User: Which surface of the HMA domain of rat copper-transporting ATPase 1 does this antibody Fv cover?

Target: SAITFTIDGMHCKSCVSNIESALSTLQYVSSIVVSLENRSAIVKYNASLVTPEILRKAIEAVSPGQY

Starting Fv: VH: EVQLQQSGAELARPGASVKLSCKASGYTSTYSYMQWVKQRPGQGLEWIGAIFPHNGNTRYIQNFKGKATLTADKSSSTAYMQLSSLASEDSAVYYCARDELTETVVGMAYWGQGTSVTVSS VL: DIVMTQSPASLSMAIGEKVTIRCITSTDVLDELNWYQQKPGEPPKLLISEAKNLVPGVPSRFSSSGYGTDFVFTIENMLSEDVADYYCLQEGSPPYTFGGGTKLEIK

Structure prediction before any mutation:
């Protein structure tokens, strides 16, 4: 499965690294595509092992006040 | 549109190392994994691993840990794969590929042309 | 690692016939199975993503179905340009694993 998150707080390249690192530690995320221009992340994940809520919480932890 | 240009053919002796490159263009606004795939002559496809070039995070299938080392230079949009301790079974075409993740396409949609590695005495 | 069993290993079909290729996974991969076509001297080409989604620009004679562990890829009305090797790939759980491939030829 793939899901798109809008991340309004993502304005810099270091944010991209933080988001990738946070999501990749959730061993059920197989790929991501991050767009600084669109302030978005598309996350490919195994829906039987992780939920969109868990993914959103991981992103929120590195992008305070934004999802 | 994303284009991937791979380095030229390599001829190497057993025990040597080679470093293959994959330069990406047309993707400056997005950050994604670069995948690597091996294909021996007349054989099927085999996934090696992936790197997130922006931060260098890597994943490998167990068979290629210690054989392949993935690195990247984000300033030049180039990913690299070093193959060490070359043996005859390392003779293959090696592809780089990049994911497309949209509402309708989820997979390795962009591929380099492949780099042939020949290991001979 | 998820084991992929793709069958048949080779297949000869006449123009206009229906091609059927199967892929069975050792564990449940939901719909996270993709199909790739590879012609001689070319890189693989993604045809179908997530078990059934035809990639834009791919002819409608290609299709696929399945969920979990059992997947089927179909070409309706084979054409000479469909001569290629075909691979299934599970892309849901790293490490990614390919099926063994199917060589499709004209009878």
């Amino acid at each position: 499965s793939a899901i798109t998150f809008t991340i309004d707080g993502m304005h810099c390249k270091s944010c991209v690294s933080n988001i990738e690192s946070a999501l990749s530690t959730l061993q059920y995320v197989s790929s991501i595509v991050v767009s600084l221009e669109n302030r978005s992340a598309i996350v490919k994940y195994n829906a039987s092992l992780v939920t969109p809520e868990i993914l959103r919480k991981a992103i929120e932890a590195v992008s305070p006040g934004q999802y | 549109e994303v284009q991937l240009q791979q380095s030229g053919a390599e001829l190497a002796r057993p025990g040597a190392s080679v470093k293959l490159s994959c330069k990406a263009s047309g993707y400056t606004s997005t950050y994604s994994y670069m995948q690597w795939v091996k294909q021996r002559p007349g054989q099927g496809l085999e996934w090696i691993g992936a790197i997130f070039p922006h931060n260098g995070n890597t994943r490998y299938i167990q068979n290629f840990k210690g054989k392949a080392t993935l690195t990247a230079d984000k300033s030049s949009s180039t990913a690299y794969m070093q193959l060490s301790s070359l043996a005859s079974e390392d003779s293959a075409v090696y592809y780089c590929a990049r994911d497309e993740l949209t509402e309708t396409v989820v997979g390795m949609a962009y591929w380099g042309q492949g780099t042939s590695v020949t290991v001979s005495s | 690692d998820i084991v992929m069993t793709q069958s048949p290993a080779s297949l000869s079909m006449a123009i206009g016939e229906k091609v059927t290729i199967r892929c069975i996974t050792s564990t449940d991969v939901l719909d996270e199975l993709n199909w790739y076509q590879q012609k001689p001297g070319e890189p693989p080409k993604l045809l179908i993503s997530e078990a059934k989604n035809l990639v834009p620009g791919v002819p409608s004679r290609f299709s696929s179905s399945g969920y979990g562990t059992d997947f089927v890829f179909t070409i309706e009305n084979m054409l000479s340009e469909d001569v290629a090797d075909y691979y299934c790939l599970q892309e849901g759980s790293p490490p990614y694993t390919f099926g063994g491939g199917t060589k499709l030829e004209i009878k």

Reply: It covers one side of a helix, the adjoining strands and nearby loops. Every structure and outcome here is computed, and none comes from a binding measurement. Numbering is sequential along each chain, and antibody residues are marked heavy or light.

User: What does heavy L101F do?

Reply: This candidate is far less likely to bind, by the model. In CDR-H3, heavy Leu101 rests against target Ser31, Ile32, Val33, Ile42 and Lys44. Phenylalanine yields no reliable pose, perhaps because its ring is too bulky for that patch.

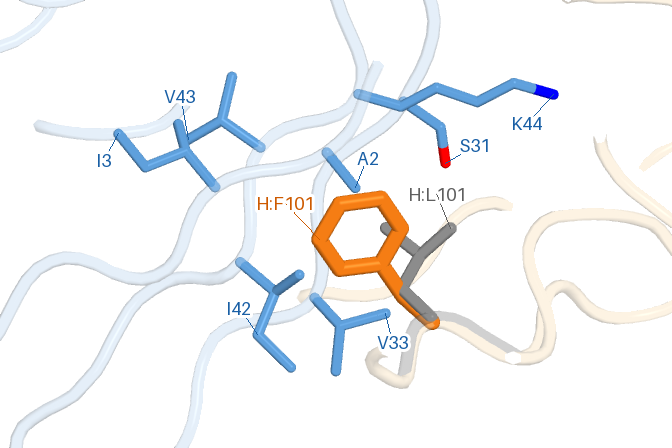
Heavy L101F overlaid on the earlier pose, with the old side chain gray, the new one orange and target residues, including Val33 and Ile42, blue. Dashes in these pictures mark polar contacts in a single prediction; a bond that most other predictions lack is treated as absent in the text.

User: And heavy Y31F with light E32Y?

Reply: The pair is predicted to be severely damaging. Heavy Tyr31 lies against target Val16, Val34 and Leu36, while light Glu32 hydrogen-bonds to the backbone of target Ser1. The altered Fv cannot be placed confidently, and neither change can be singled out.

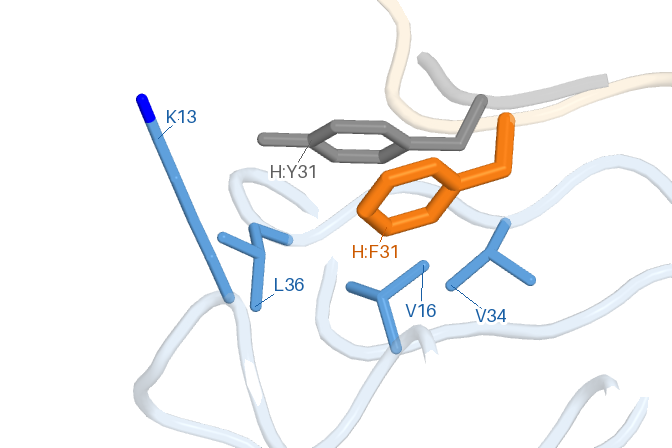
Heavy Y31F on the earlier pose, near target Val16, Val34 and Leu36.

User: How about light Y96F?

Reply: It is predicted to be tolerated, without displacing the starting design. This CDR-L3 ring still touches target Ser30 but loses its hydrogen bond to that backbone, so the hydroxyl seems dispensable.

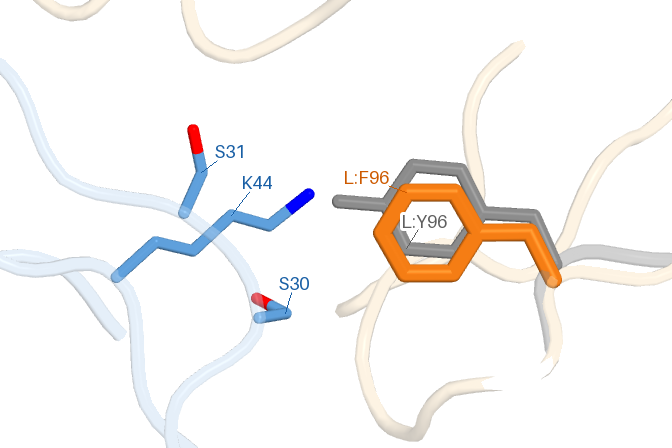
Light Y96F beside target Ser30, Ser31 and Lys44.

User: What about heavy N57H with light V29N?

Reply: This candidate is superior by the score and becomes the incumbent. In CDR-H2, heavy Asn57 hydrogen-bonds to target Glu20. Histidine keeps that bond, packs against the glutamate and also bonds to target Ser24. Light position 29 makes no consistent contact either way, so the wider hold on the helix is a plausible, unisolated cause.

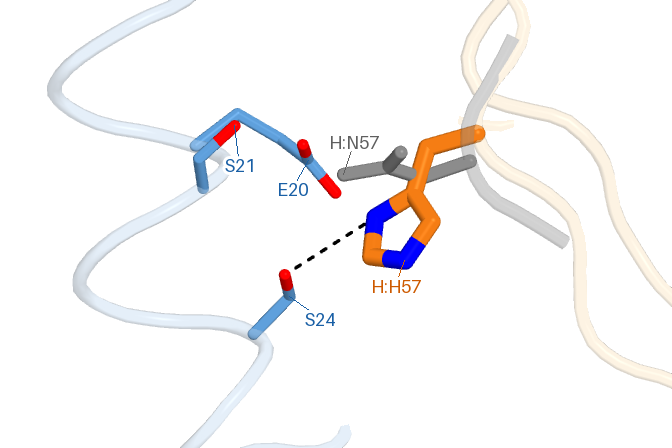
Heavy N57H beside target Glu20, Ser21 and Ser24.

User: What happens with heavy F52I?

Reply: It is far inferior by the score. Heavy Phe52 lies against target Val16 and Glu20, and isoleucine leaves the pose uncertain. A branched side chain probably cannot replace the flat ring against this helix.

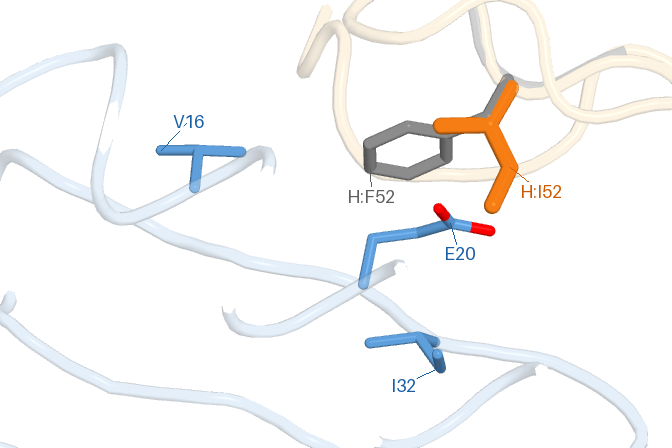
Heavy F52I on the earlier pose, near target Val16, Glu20 and Ile32.

User: And heavy Y27V?

Reply: It is about as likely to bind, by the model, so the incumbent stays. Valine gives up the hydrogen bond from heavy Tyr27 to target Glu37, suggesting that this CDR-H1 contact contributes little.

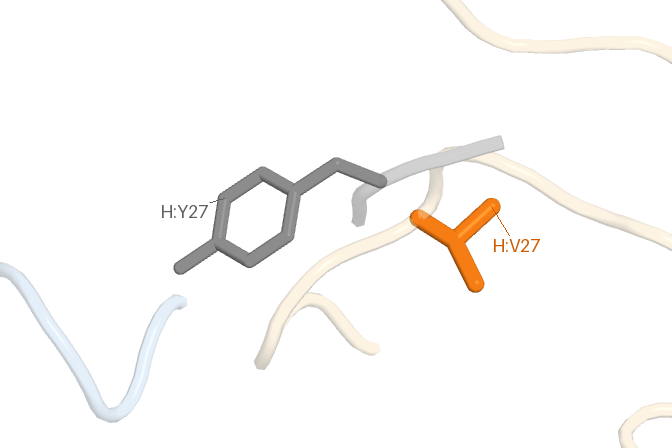
Heavy Y27V, with the old binder laid onto the new pose.

User: How does heavy V106R with light D28L fare?

Reply: The pair is predicted to be advantageous, and both changes carry forward. Heavy Val106 touches target Lys44, whereas arginine reaches target Ala2 and bonds to Lys44 through its own backbone. Light position 28 has no stable contact before or after, and the contacts do not settle which change helps.

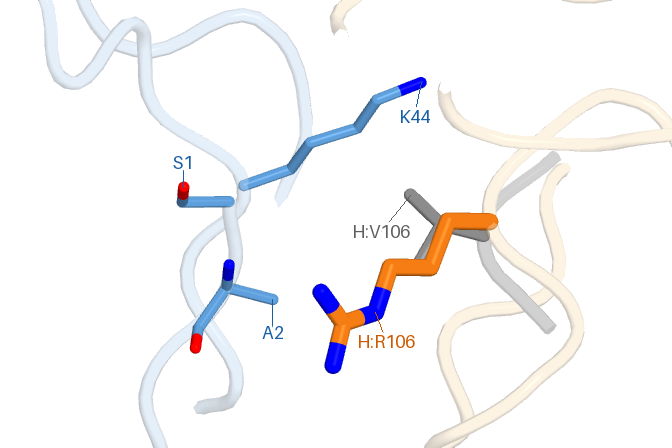
Heavy V106R beside target Ser1, Ala2 and Lys44.

User: What about heavy Y33N with light Y96W?

Reply: This candidate is inferior to the incumbent by the score. Heavy position 33 trades ring packing against target Ser31 for hydrogen bonds to target Ser30, Ser31 and Ile32. Light Trp96 still touches target Ser30 but lacks tyrosine's hydrogen bond. The new polar contacts apparently fail to repay the losses.

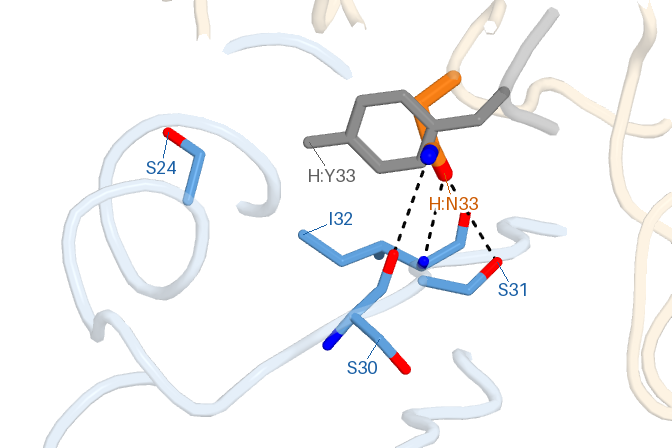
Heavy Y33N beside target Ser30, Ser31 and Ile32.

User: And heavy F52S/R59P?

Reply: It is much less likely to bind, by the model. In the incumbent, heavy Phe52 covers target Glu20 and Ile32, and heavy Arg59 bonds to the target backbone at Ser24, Val29 and Ser30. No trustworthy pose emerges without them, and proline might also distort the antibody backbone.

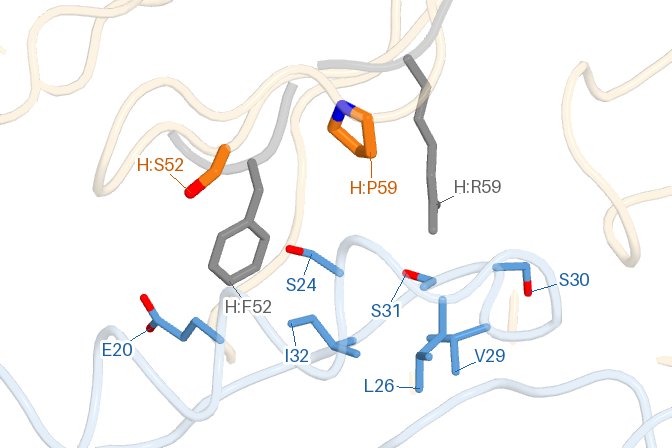
Heavy F52S/R59P on the earlier pose, near target Glu20, Ser24, Ser30 and Ile32.

User: What does heavy L101I do?

Reply: It is level by the score and is not kept. Isoleucine retains leucine's strand contacts except target Lys44, against which heavy Arg106 now packs. Given the phenylalanine result, the site seems to suit a medium aliphatic side chain.

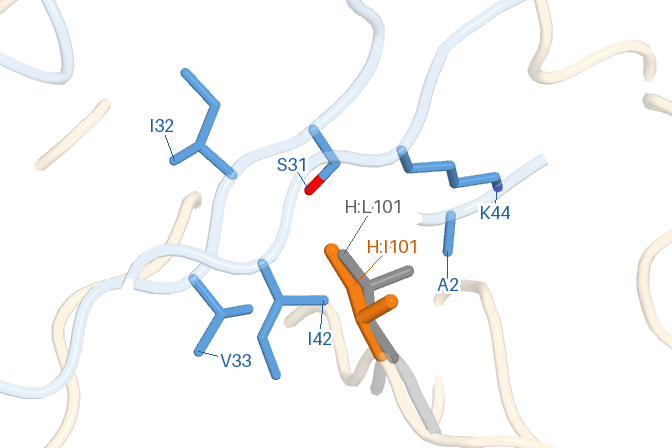
Heavy L101I beside target Val33, Ile42 and Lys44.

User: And heavy Y33N alone?

Reply: It is predicted to be strongly damaging. Asparagine bonds to the backbones of target Ser30 and Ile32, but the ring's packing against target Ser31 is gone and probably matters more. The milder decline earlier suggests that light Y96W partly cushions this change.

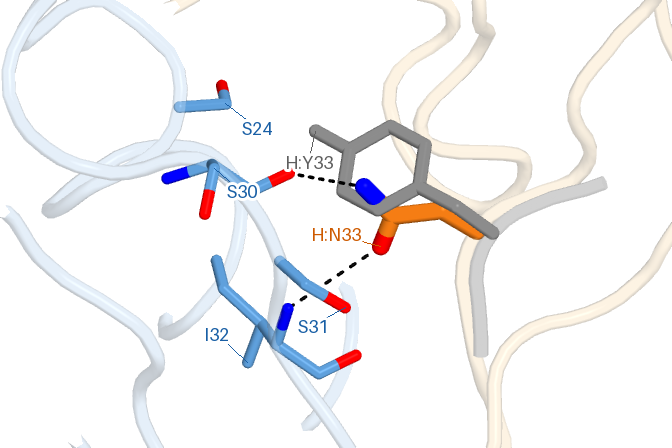
Heavy Y33N near target Ser24, Ser30, Ser31 and Ile32.

User: How about heavy R59N with light G92H?

Reply: This candidate is far inferior by the score. Heavy Asn59, presumably too short, loses arginine's bonds to the target backbone. Light His92 turns glycine's glancing contact with target Asn46 into packing and a hydrogen bond, but the salt bridge from light Glu91 to target Lys44 disappears. Either change could be responsible.

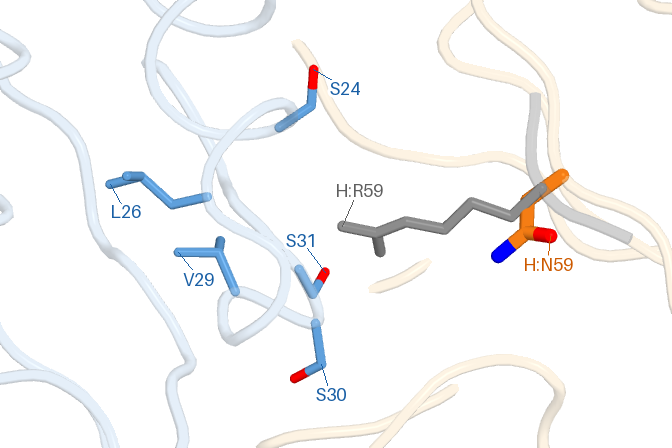
Heavy R59N near target Ser24, Val29 and Ser30.

User: What about heavy F52I with light E91Q?

Reply: The pair is predicted to be highly damaging. It removes the ring against target Glu20 and Ile32 and the charge paired with target Lys44, leaving no dependable pose. Heavy F52I alone already fares badly, so the cost of light E91Q is unknown.

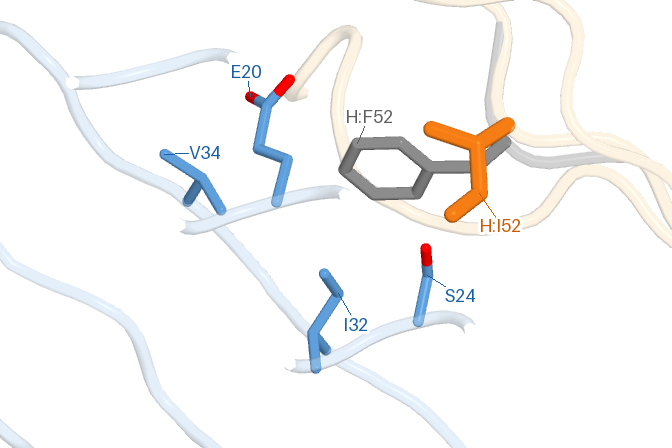
Heavy F52I on the earlier pose, near target Glu20, Ser24 and Ile32.

User: And light L30G?

Reply: This candidate is more likely to bind, by the model, and takes over as incumbent. Light Leu30 leans on target Ala47 and Ser48, whereas glycine uses its backbone to bond to target Asn46 and Ser48. Light Leu28 gains a backbone bond to target Asn46, and light Asp31 bonds to target Ser1. Removing the side chain plausibly lets CDR-L1 settle closer.

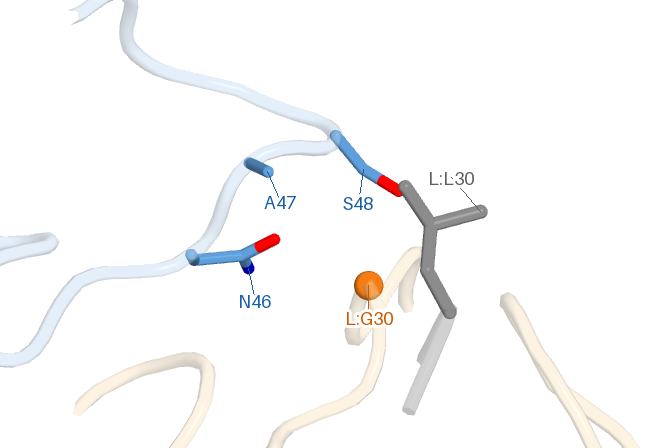
Light L30G beside target Asn46, Ala47 and Ser48.

User: What happens with heavy R106V and light N29V?

Reply: These reversions are predicted to be tolerated, but the incumbent stands. Heavy Val106 touches target Ala2 and Lys44 as arginine does, and light position 29 only grazes target Asn46 and Ser48 either way. Neither replaced side chain appears essential in this background.

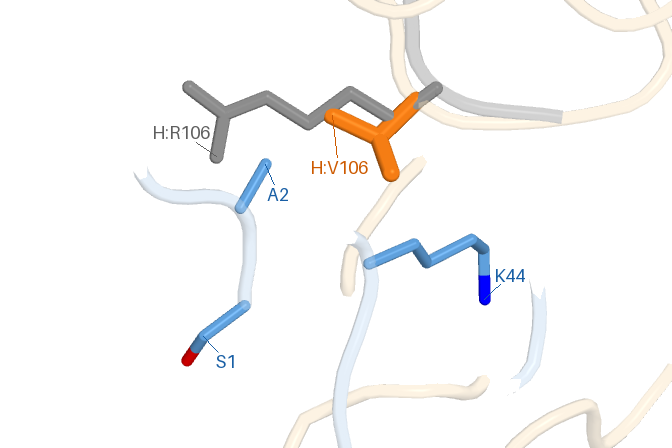
Heavy R106V beside target Ser1, Ala2 and Lys44.

User: And light Y96Q?

Reply: It is superior by the score and is kept. Light Tyr96 bonds to the backbone of target Val29 and presses on target Ser30, which glutamine merely brushes. Meanwhile, light Pro94 shifts from target Gln27 to Ser30, and light Tyr67 bonds to target Ser48. The light chain may seat better, though the local contacts do not explain the gain.

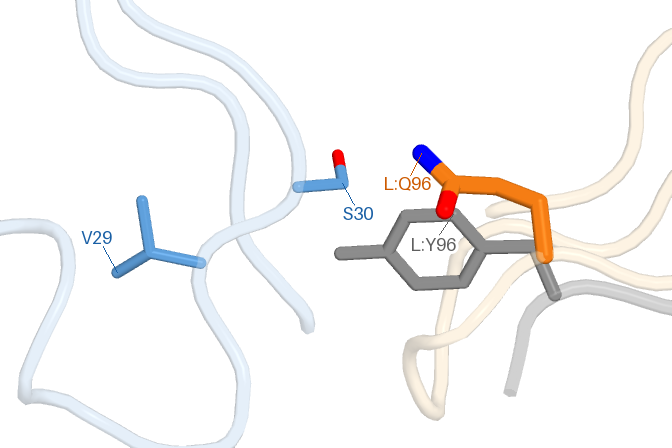
Light Y96Q near target Val29 and Ser30.

User: Which design is best overall?

Reply: The one carrying heavy N57H/V106R and light D28L/V29N/L30G/Y96Q. It is far more likely to bind than the start, by the model, and its interface is predicted with confidence.

Final Fv: VH: EVQLQQSGAELARPGASVKLSCKASGYTSTYSYMQWVKQRPGQGLEWIGAIFPHNGHTRYIQNFKGKATLTADKSSSTAYMQLSSLASEDSAVYYCARDELTETVRGMAYWGQGTSVTVSS VL: DIVMTQSPASLSMAIGEKVTIRCITSTLNGDELNWYQQKPGEPPKLLISEAKNLVPGVPSRFSSSGYGTDFVFTIENMLSEDVADYYCLQEGSPPQTFGGGTKLEIK

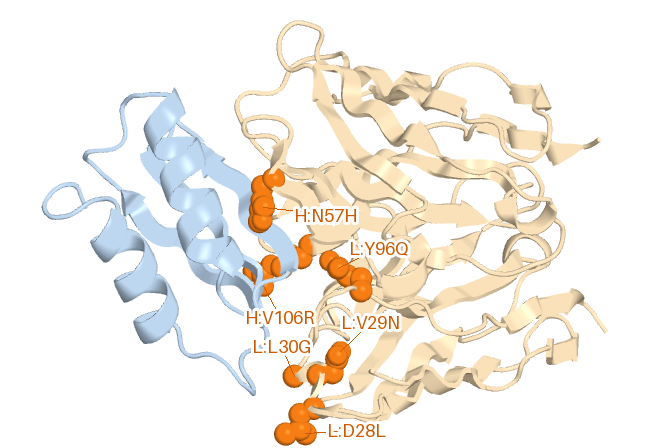
The final complex, with the target pale blue, the binder pale orange and side chains that differ from the start as orange spheres.

User: What does this target want from a binder?

Reply: Around target Glu20 and the neighboring strand, the predictions favor aromatic rings at heavy 33 and 52, with a hydrogen-bonding residue such as histidine at heavy 57. Over target Val33 and Ile42, they favor leucine or isoleucine at heavy 101. In the light chain, they prefer glycine at 30, whose backbone meets the target's Asn46 loop, and glutamine over tyrosine at 96.

Heavy Tyr31 and Arg59 look worth keeping, as do light Glu32 and Glu91, which pair with target Lys44, although these are only altered alongside other changes. Heavy 27 and 106 appear more permissive. The predictions argue against phenylalanine at heavy 101 and against trading the rings at heavy 33 or 52 for smaller side chains, even when new hydrogen bonds form.